Side-chain edits in an antibody Fv modelled against a BrnT family toxin

A loop lysine, immediately after a proline, was the most distinctive residue of the site studied on a BrnT family toxin from Gammaproteobacteria. The binder was an antibody Fv of 222 residues. Every structure and binding outcome described here came from computation rather than experiment.

Target sequence: MNYEWDEKKRAANLEKHGLDFLSAIEVLESAELLVVRDNRKDYGEERLIAYGCLNNRVYVVVYVQRRPKVVRLISFRKANRREVMFYETALSRGT

Starting Fv: VH: EVKLEESGGGLVQPGGSMKLSCAASGFTFSDESMDWVRQSPEKGLEWVAEINSKTRGYAIHYAESVKGRFTVSRDDSKSSVYLQMNSLRAEDTGIYYCSGPDEEYWGQGTLVTVSA VL: QVVLTQSPGIMSASPGEKVTITCSASSSVPLMYWFQQKPGTSPKLWIYSTSKLASGVPARFRGSGSGTSYSLTISRMEAEDAATYYCQQESFRPATFGGGTKLEIK

Numbering is sequential along each chain and follows no antibody scheme. Binder residues are marked heavy or light, and all others belong to the target. In the starting model, that lysine, Lys69, formed salt bridges with heavy Asp35 and light Glu90. Heavy CDR-H2 hydrogen-bonded to the backbone of Met1, while the light chain covered Leu33, Val35, Leu48 and Pro68. Each design was built on, and compared with, the best one so far, called the template.

Light E90R replaced the CDR-L3 glutamate that lay against Lys69 and paired with its charge. In this variant, predicted recognition of the target was poorer than in the template. No reliable pose emerged, plausibly because arginine placed a bulky positive group beside the lysine.

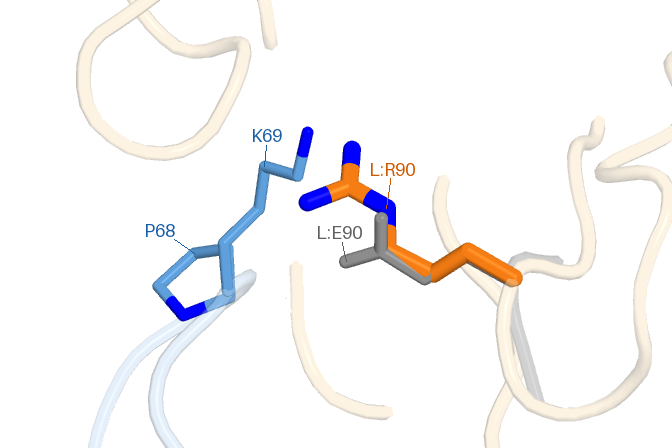
Light E90R near target Pro68 and Lys69, with the old side chain gray, the new one orange and target residues blue. Dashes in these pictures mark polar contacts in a single prediction; the text follows the consensus of the predictions, so the two can differ.

Heavy N52H altered a CDR-H2 asparagine that hydrogen-bonded to the backbone of Met1. Following this edit, the complex showed impaired binding in the prediction. The Fv could not be placed with confidence. A rigid imidazole may have been unable to reproduce the bond made by the smaller amide.

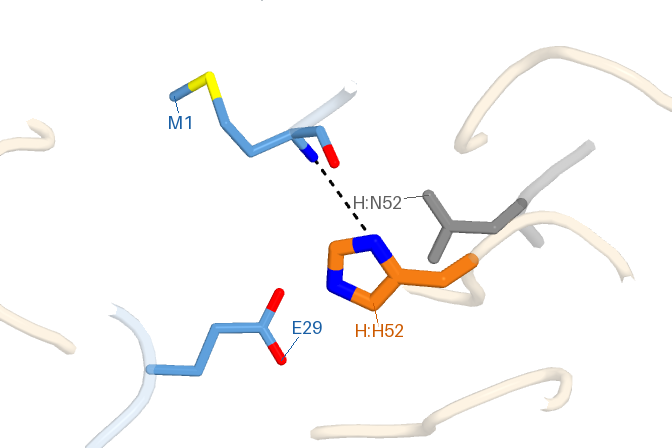
Heavy N52H with target Met1 and Glu29.

Light T50K changed a CDR-L2 threonine that only grazed Arg37. The edit rendered the binder less potent at binding the target, as modelled. The pose became uncertain, perhaps because the long cationic side chain was repelled by that arginine.

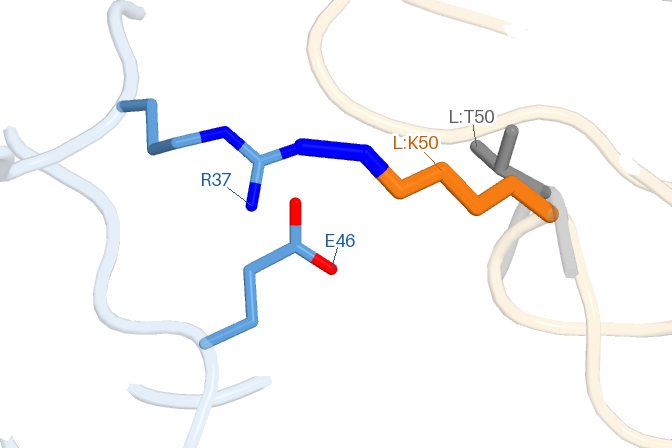
Light T50K with target Arg37 and Glu46.

Light S91G removed a CDR-L3 side chain in marginal contact with Leu33. Computed recognition by this variant was poorer than by the template, and no dependable pose was found. So slight a contact hardly explained the result, although glycine may have loosened the loop.

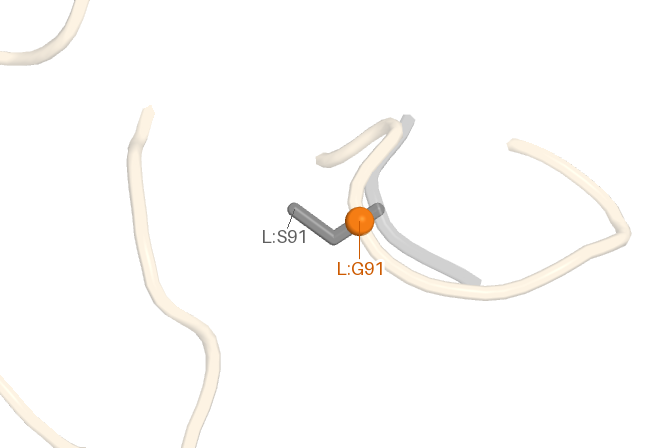
Light S91G, with no target residue close enough to be drawn.

Light L31V shortened a CDR-L1 leucine that rested on Leu48 and Gln65. Following the edit, the complex was predicted to show impaired binding. Its geometry was left in doubt. Valine is also hydrophobic, but it branches nearer the backbone and probably lacked the reach to cover these residues.

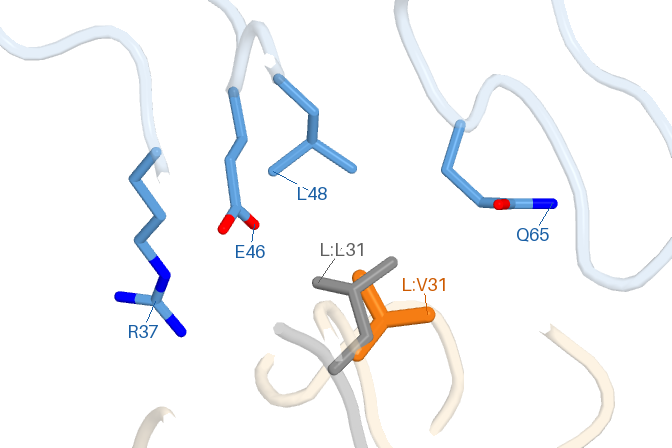
Light L31V with target Arg37, Glu46, Leu48 and Gln65.

Heavy D35E added one methylene to the CDR-H1 aspartate paired with Lys69. This was expected to render the binder less potent, and it yielded no trustworthy pose. Because the charge was conserved, the exact placement of the carboxylate appeared to matter.

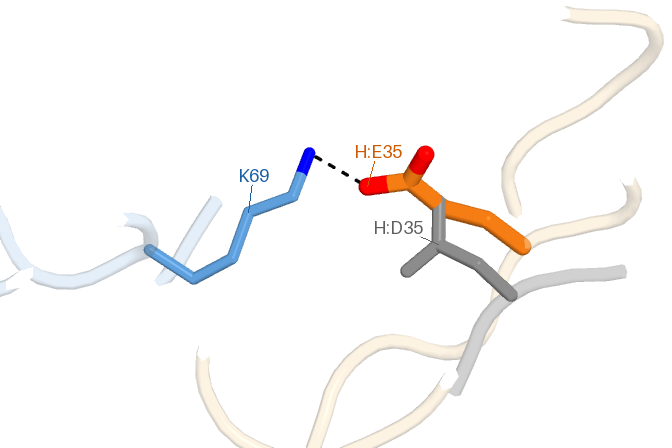
Heavy D35E with target Lys69.

Heavy S33G/D35S changed that same aspartate together with a serine that brushed Met1 and Asn2. In the double variant, predicted recognition was poorer than in the template. The binding mode was again unresolved. Losing a counter-charge for Lys69 was a likely cause, but its effect could not be separated from that of the glycine.

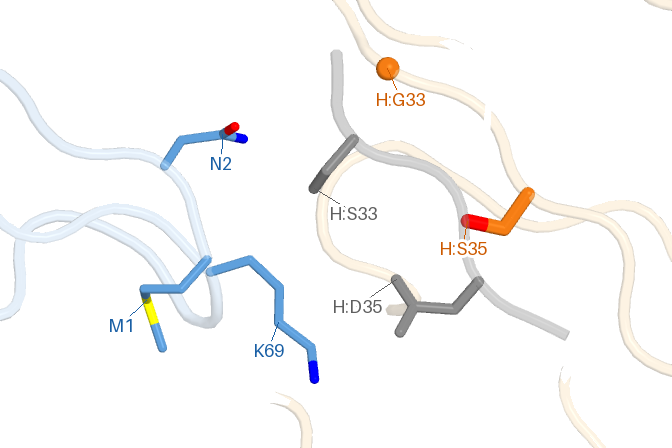
Heavy S33G/D35S with target Met1, Asn2 and Lys69.

Light F92M replaced the CDR-L3 phenylalanine lying over Leu33 and Val35. Following this edit, the modelled complex showed improved binding, and the design became the template. The methionine kept the contact with Val35 but not with Leu33, so added contacts did not explain the gain. A flexible side chain may have settled more easily on this strand than a rigid ring.

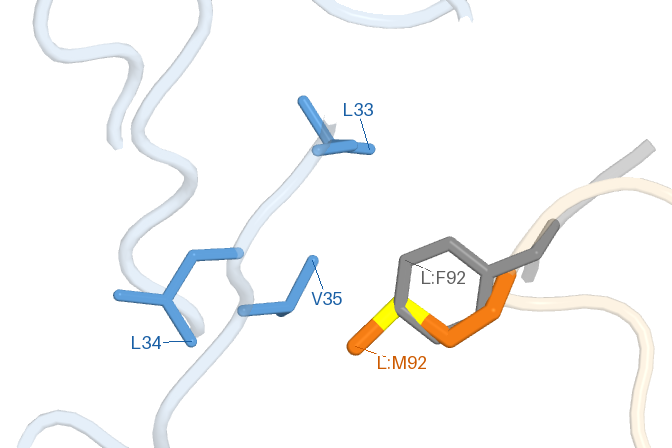
Light F92M with target Leu33, Leu34 and Val35.

Heavy S53K/light P30V altered a CDR-H2 serine at the edge of Asn2 and a CDR-L1 proline that sat on Val35 and Leu48, its backbone hydrogen-bonded to Arg37. The pair rendered the binder much less potent in the prediction. No credible pose remained. Lysine may have crowded the target's N-terminus, or valine may have relaxed a loop shape held by proline, but neither edit was tested alone.

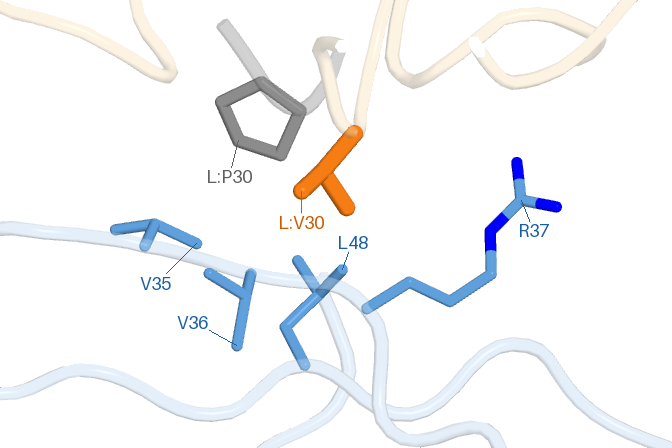
Light P30V with target Val35, Val36, Arg37 and Leu48.

Heavy D31N/light L31T changed a CDR-H1 aspartate whose backbone bonded to Asn2, along with the leucine on Leu48 and Gln65. In this variant, computed recognition was far poorer than in the template, and the Fv had no well-defined position. As with valine, a short branched residue at light 31 probably gave up packing, though the loss of the heavy-chain charge could also have contributed.

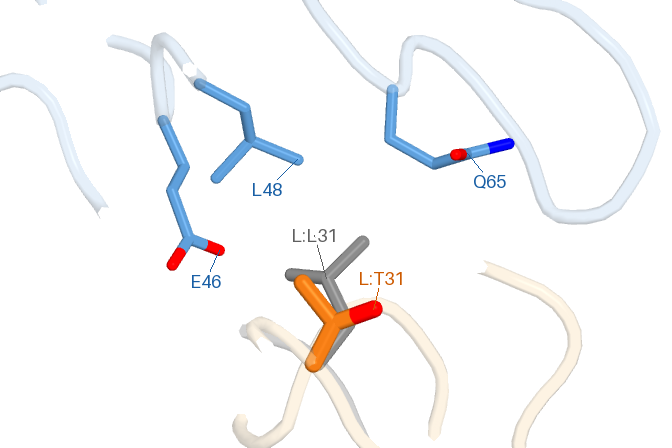
Light L31T with target Glu46, Leu48 and Gln65.

Light S91T added a methyl group to the serine that skimmed Leu33. Following the edit, the complex showed improved predicted binding and was adopted as the template. The threonine packed against Val35 and heavy His61 gained a hydrogen bond to Glu29, while light Glu90 lost its salt bridge to Lys69. Together with the glycine result, this suggested that a small branched side chain steadied the loop and filled space beside the hydrophobic strand.

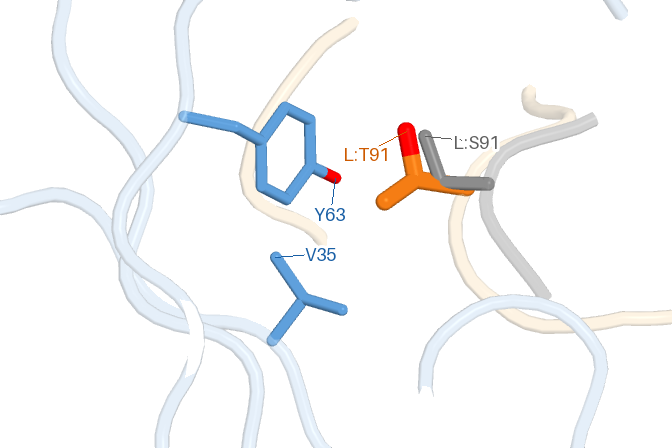
Light S91T with target Val35 and Tyr63.

Heavy E103Y/light R93T replaced a CDR-H3 glutamate lying against Lys69 and a CDR-L3 arginine that leaned on Glu29 and formed a salt bridge with it. These edits rendered the binder far less potent, as modelled. The tyrosine still packed on Lys69, but the threonine made no lasting target contact. Heavy Asp102 and light Glu90 gained packing on Lys69, and light Tyr33 bonded to Gln65, whereas hydrogen bonds to Asn2, Glu29 and Arg37 disappeared. Removal of the partner for Glu29 seemed the likelier cause, although this design alone could not establish it.

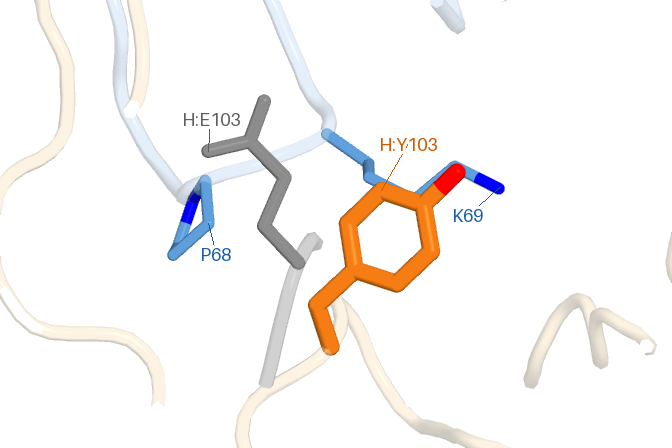
Heavy E103Y with target Pro68 and Lys69.

Heavy E103Y/light E90L combined the same replacement beside Lys69 with a change to the light-chain glutamate, which by then only brushed Pro68 and Lys69. In this variant, predicted recognition was improved over the template, and both edits were carried forward. The tyrosine lay against Lys69 and the leucine against Pro68. Heavy Glu32 gained a salt bridge to Arg67, heavy Ser53 a hydrogen bond to Asn2 and light Met92 a contact with Leu33, while heavy His61 released Glu29. Nonpolar surfaces probably suited the proline ring and lysine stem better than two acids without salt bridges, but the credit could not be divided between the edits.

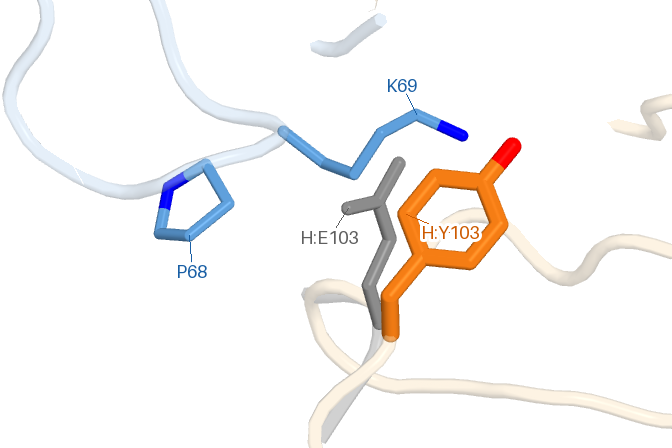
Heavy E103Y with target Pro68 and Lys69.

Light R93T was then made alone, removing the arginine that rested on Glu29. Following this edit, the complex showed severely impaired binding in the prediction. The threonine had no persistent contact with the target, and no other contacts changed. This pointed to a need for a long, basic side chain at the helix glutamate, and suggested that the same edit accounted for the earlier loss alongside heavy E103Y.

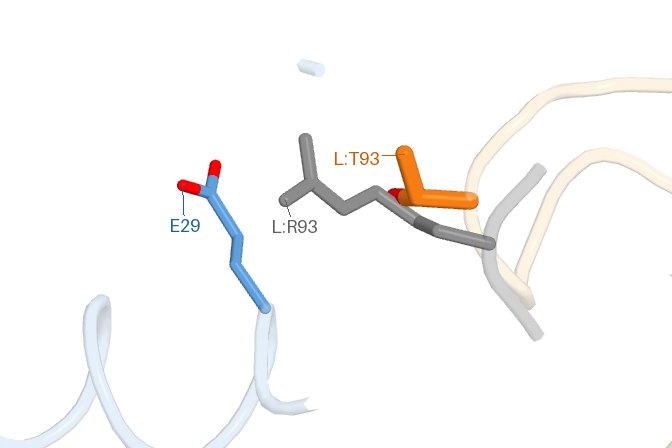
Light R93T with target Glu29.

Heavy G57N/light M92F changed a CDR-H2 glycine with no steady target contact and restored phenylalanine where methionine covered Leu33 and Val35. The pair rendered the binder neither appreciably more nor less potent, as computed, and the template was retained. The asparagine stayed clear of the target, the phenylalanine covered both hydrophobic residues, and light Arg93 lost its packing on Glu29. The earlier advantage of methionine may therefore have depended on its neighbours, or been masked by the second edit.

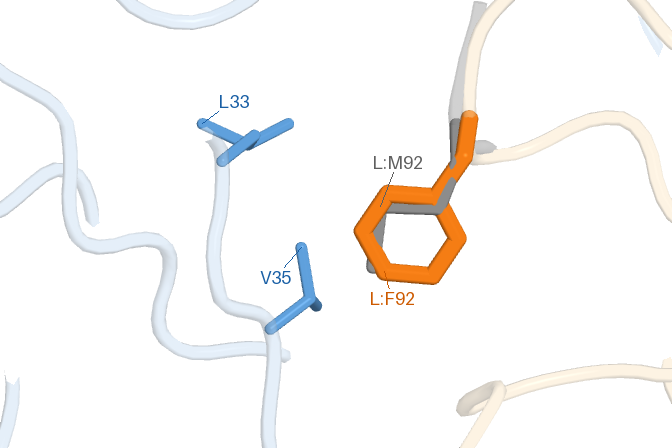
Light M92F with target Leu33 and Val35.

Light L90A truncated the leucine that lay on Pro68. In this variant, predicted recognition was far poorer than in the template. Alanine no longer reached the target. Heavy Tyr103 picked up Pro68 and light Ser49 bonded to the backbone of Gln65, but heavy Glu32 traded its salt bridge to Arg67 for a hydrogen bond to Asn2, displacing or at least accompanying the loss of the bonds from heavy Asp31 and Ser53 to that residue. The bulk of leucine thus appeared to help seat the wider interface.

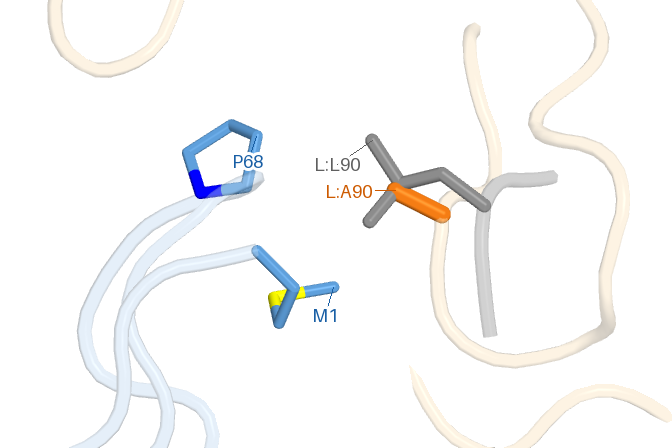
Light L90A with target Met1 and Pro68.

The best design overall carried heavy E103Y and light E90L/S91T/F92M. Its modelled interface was confident, and its predicted binding was far better than that of the starting Fv.

Final Fv: VH: EVKLEESGGGLVQPGGSMKLSCAASGFTFSDESMDWVRQSPEKGLEWVAEINSKTRGYAIHYAESVKGRFTVSRDDSKSSVYLQMNSLRAEDTGIYYCSGPDYEYWGQGTLVTVSA VL: QVVLTQSPGIMSASPGEKVTITCSASSSVPLMYWFQQKPGTSPKLWIYSTSKLASGVPARFRGSGSGTSYSLTISRMEAEDAATYYCQQLTMRPATFGGGTKLEIK

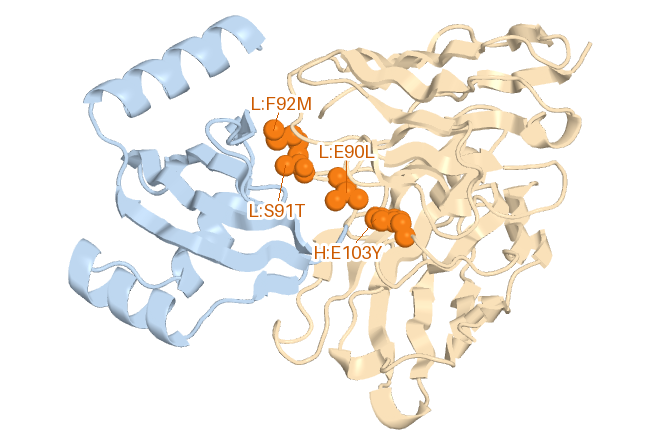
The whole final complex, with the target pale blue, the binder pale orange and side chains that differ from the start as orange spheres.

The predictions favored a binder that met the Arg67–Pro68–Lys69 segment with both acids and nonpolar bulk. Heavy Asp35 and Glu50 paired with Lys69, and heavy Glu32 and Asp102 with Arg67. Heavy Tyr103 lay along the lysine, while light Leu90, Tyr33 and Tyr48 covered the proline. The patch of Leu33, Val35 and Leu48 suited light Pro30, a full-length leucine at light 31, threonine at light 91, and methionine or, in some settings, phenylalanine at light 92. Glu29 called for long basic partners, supplied by light Arg93 and heavy Arg56, and Met1 and Asn2 for compact hydrogen-bonding residues such as heavy Asn52 and Ser53.

The predictions disfavored new positive charge near Lys69 or Arg37, lengthening heavy Asp35, enlarging heavy Asn52, and shortening the side chains at light 31, 90, 91 or 93.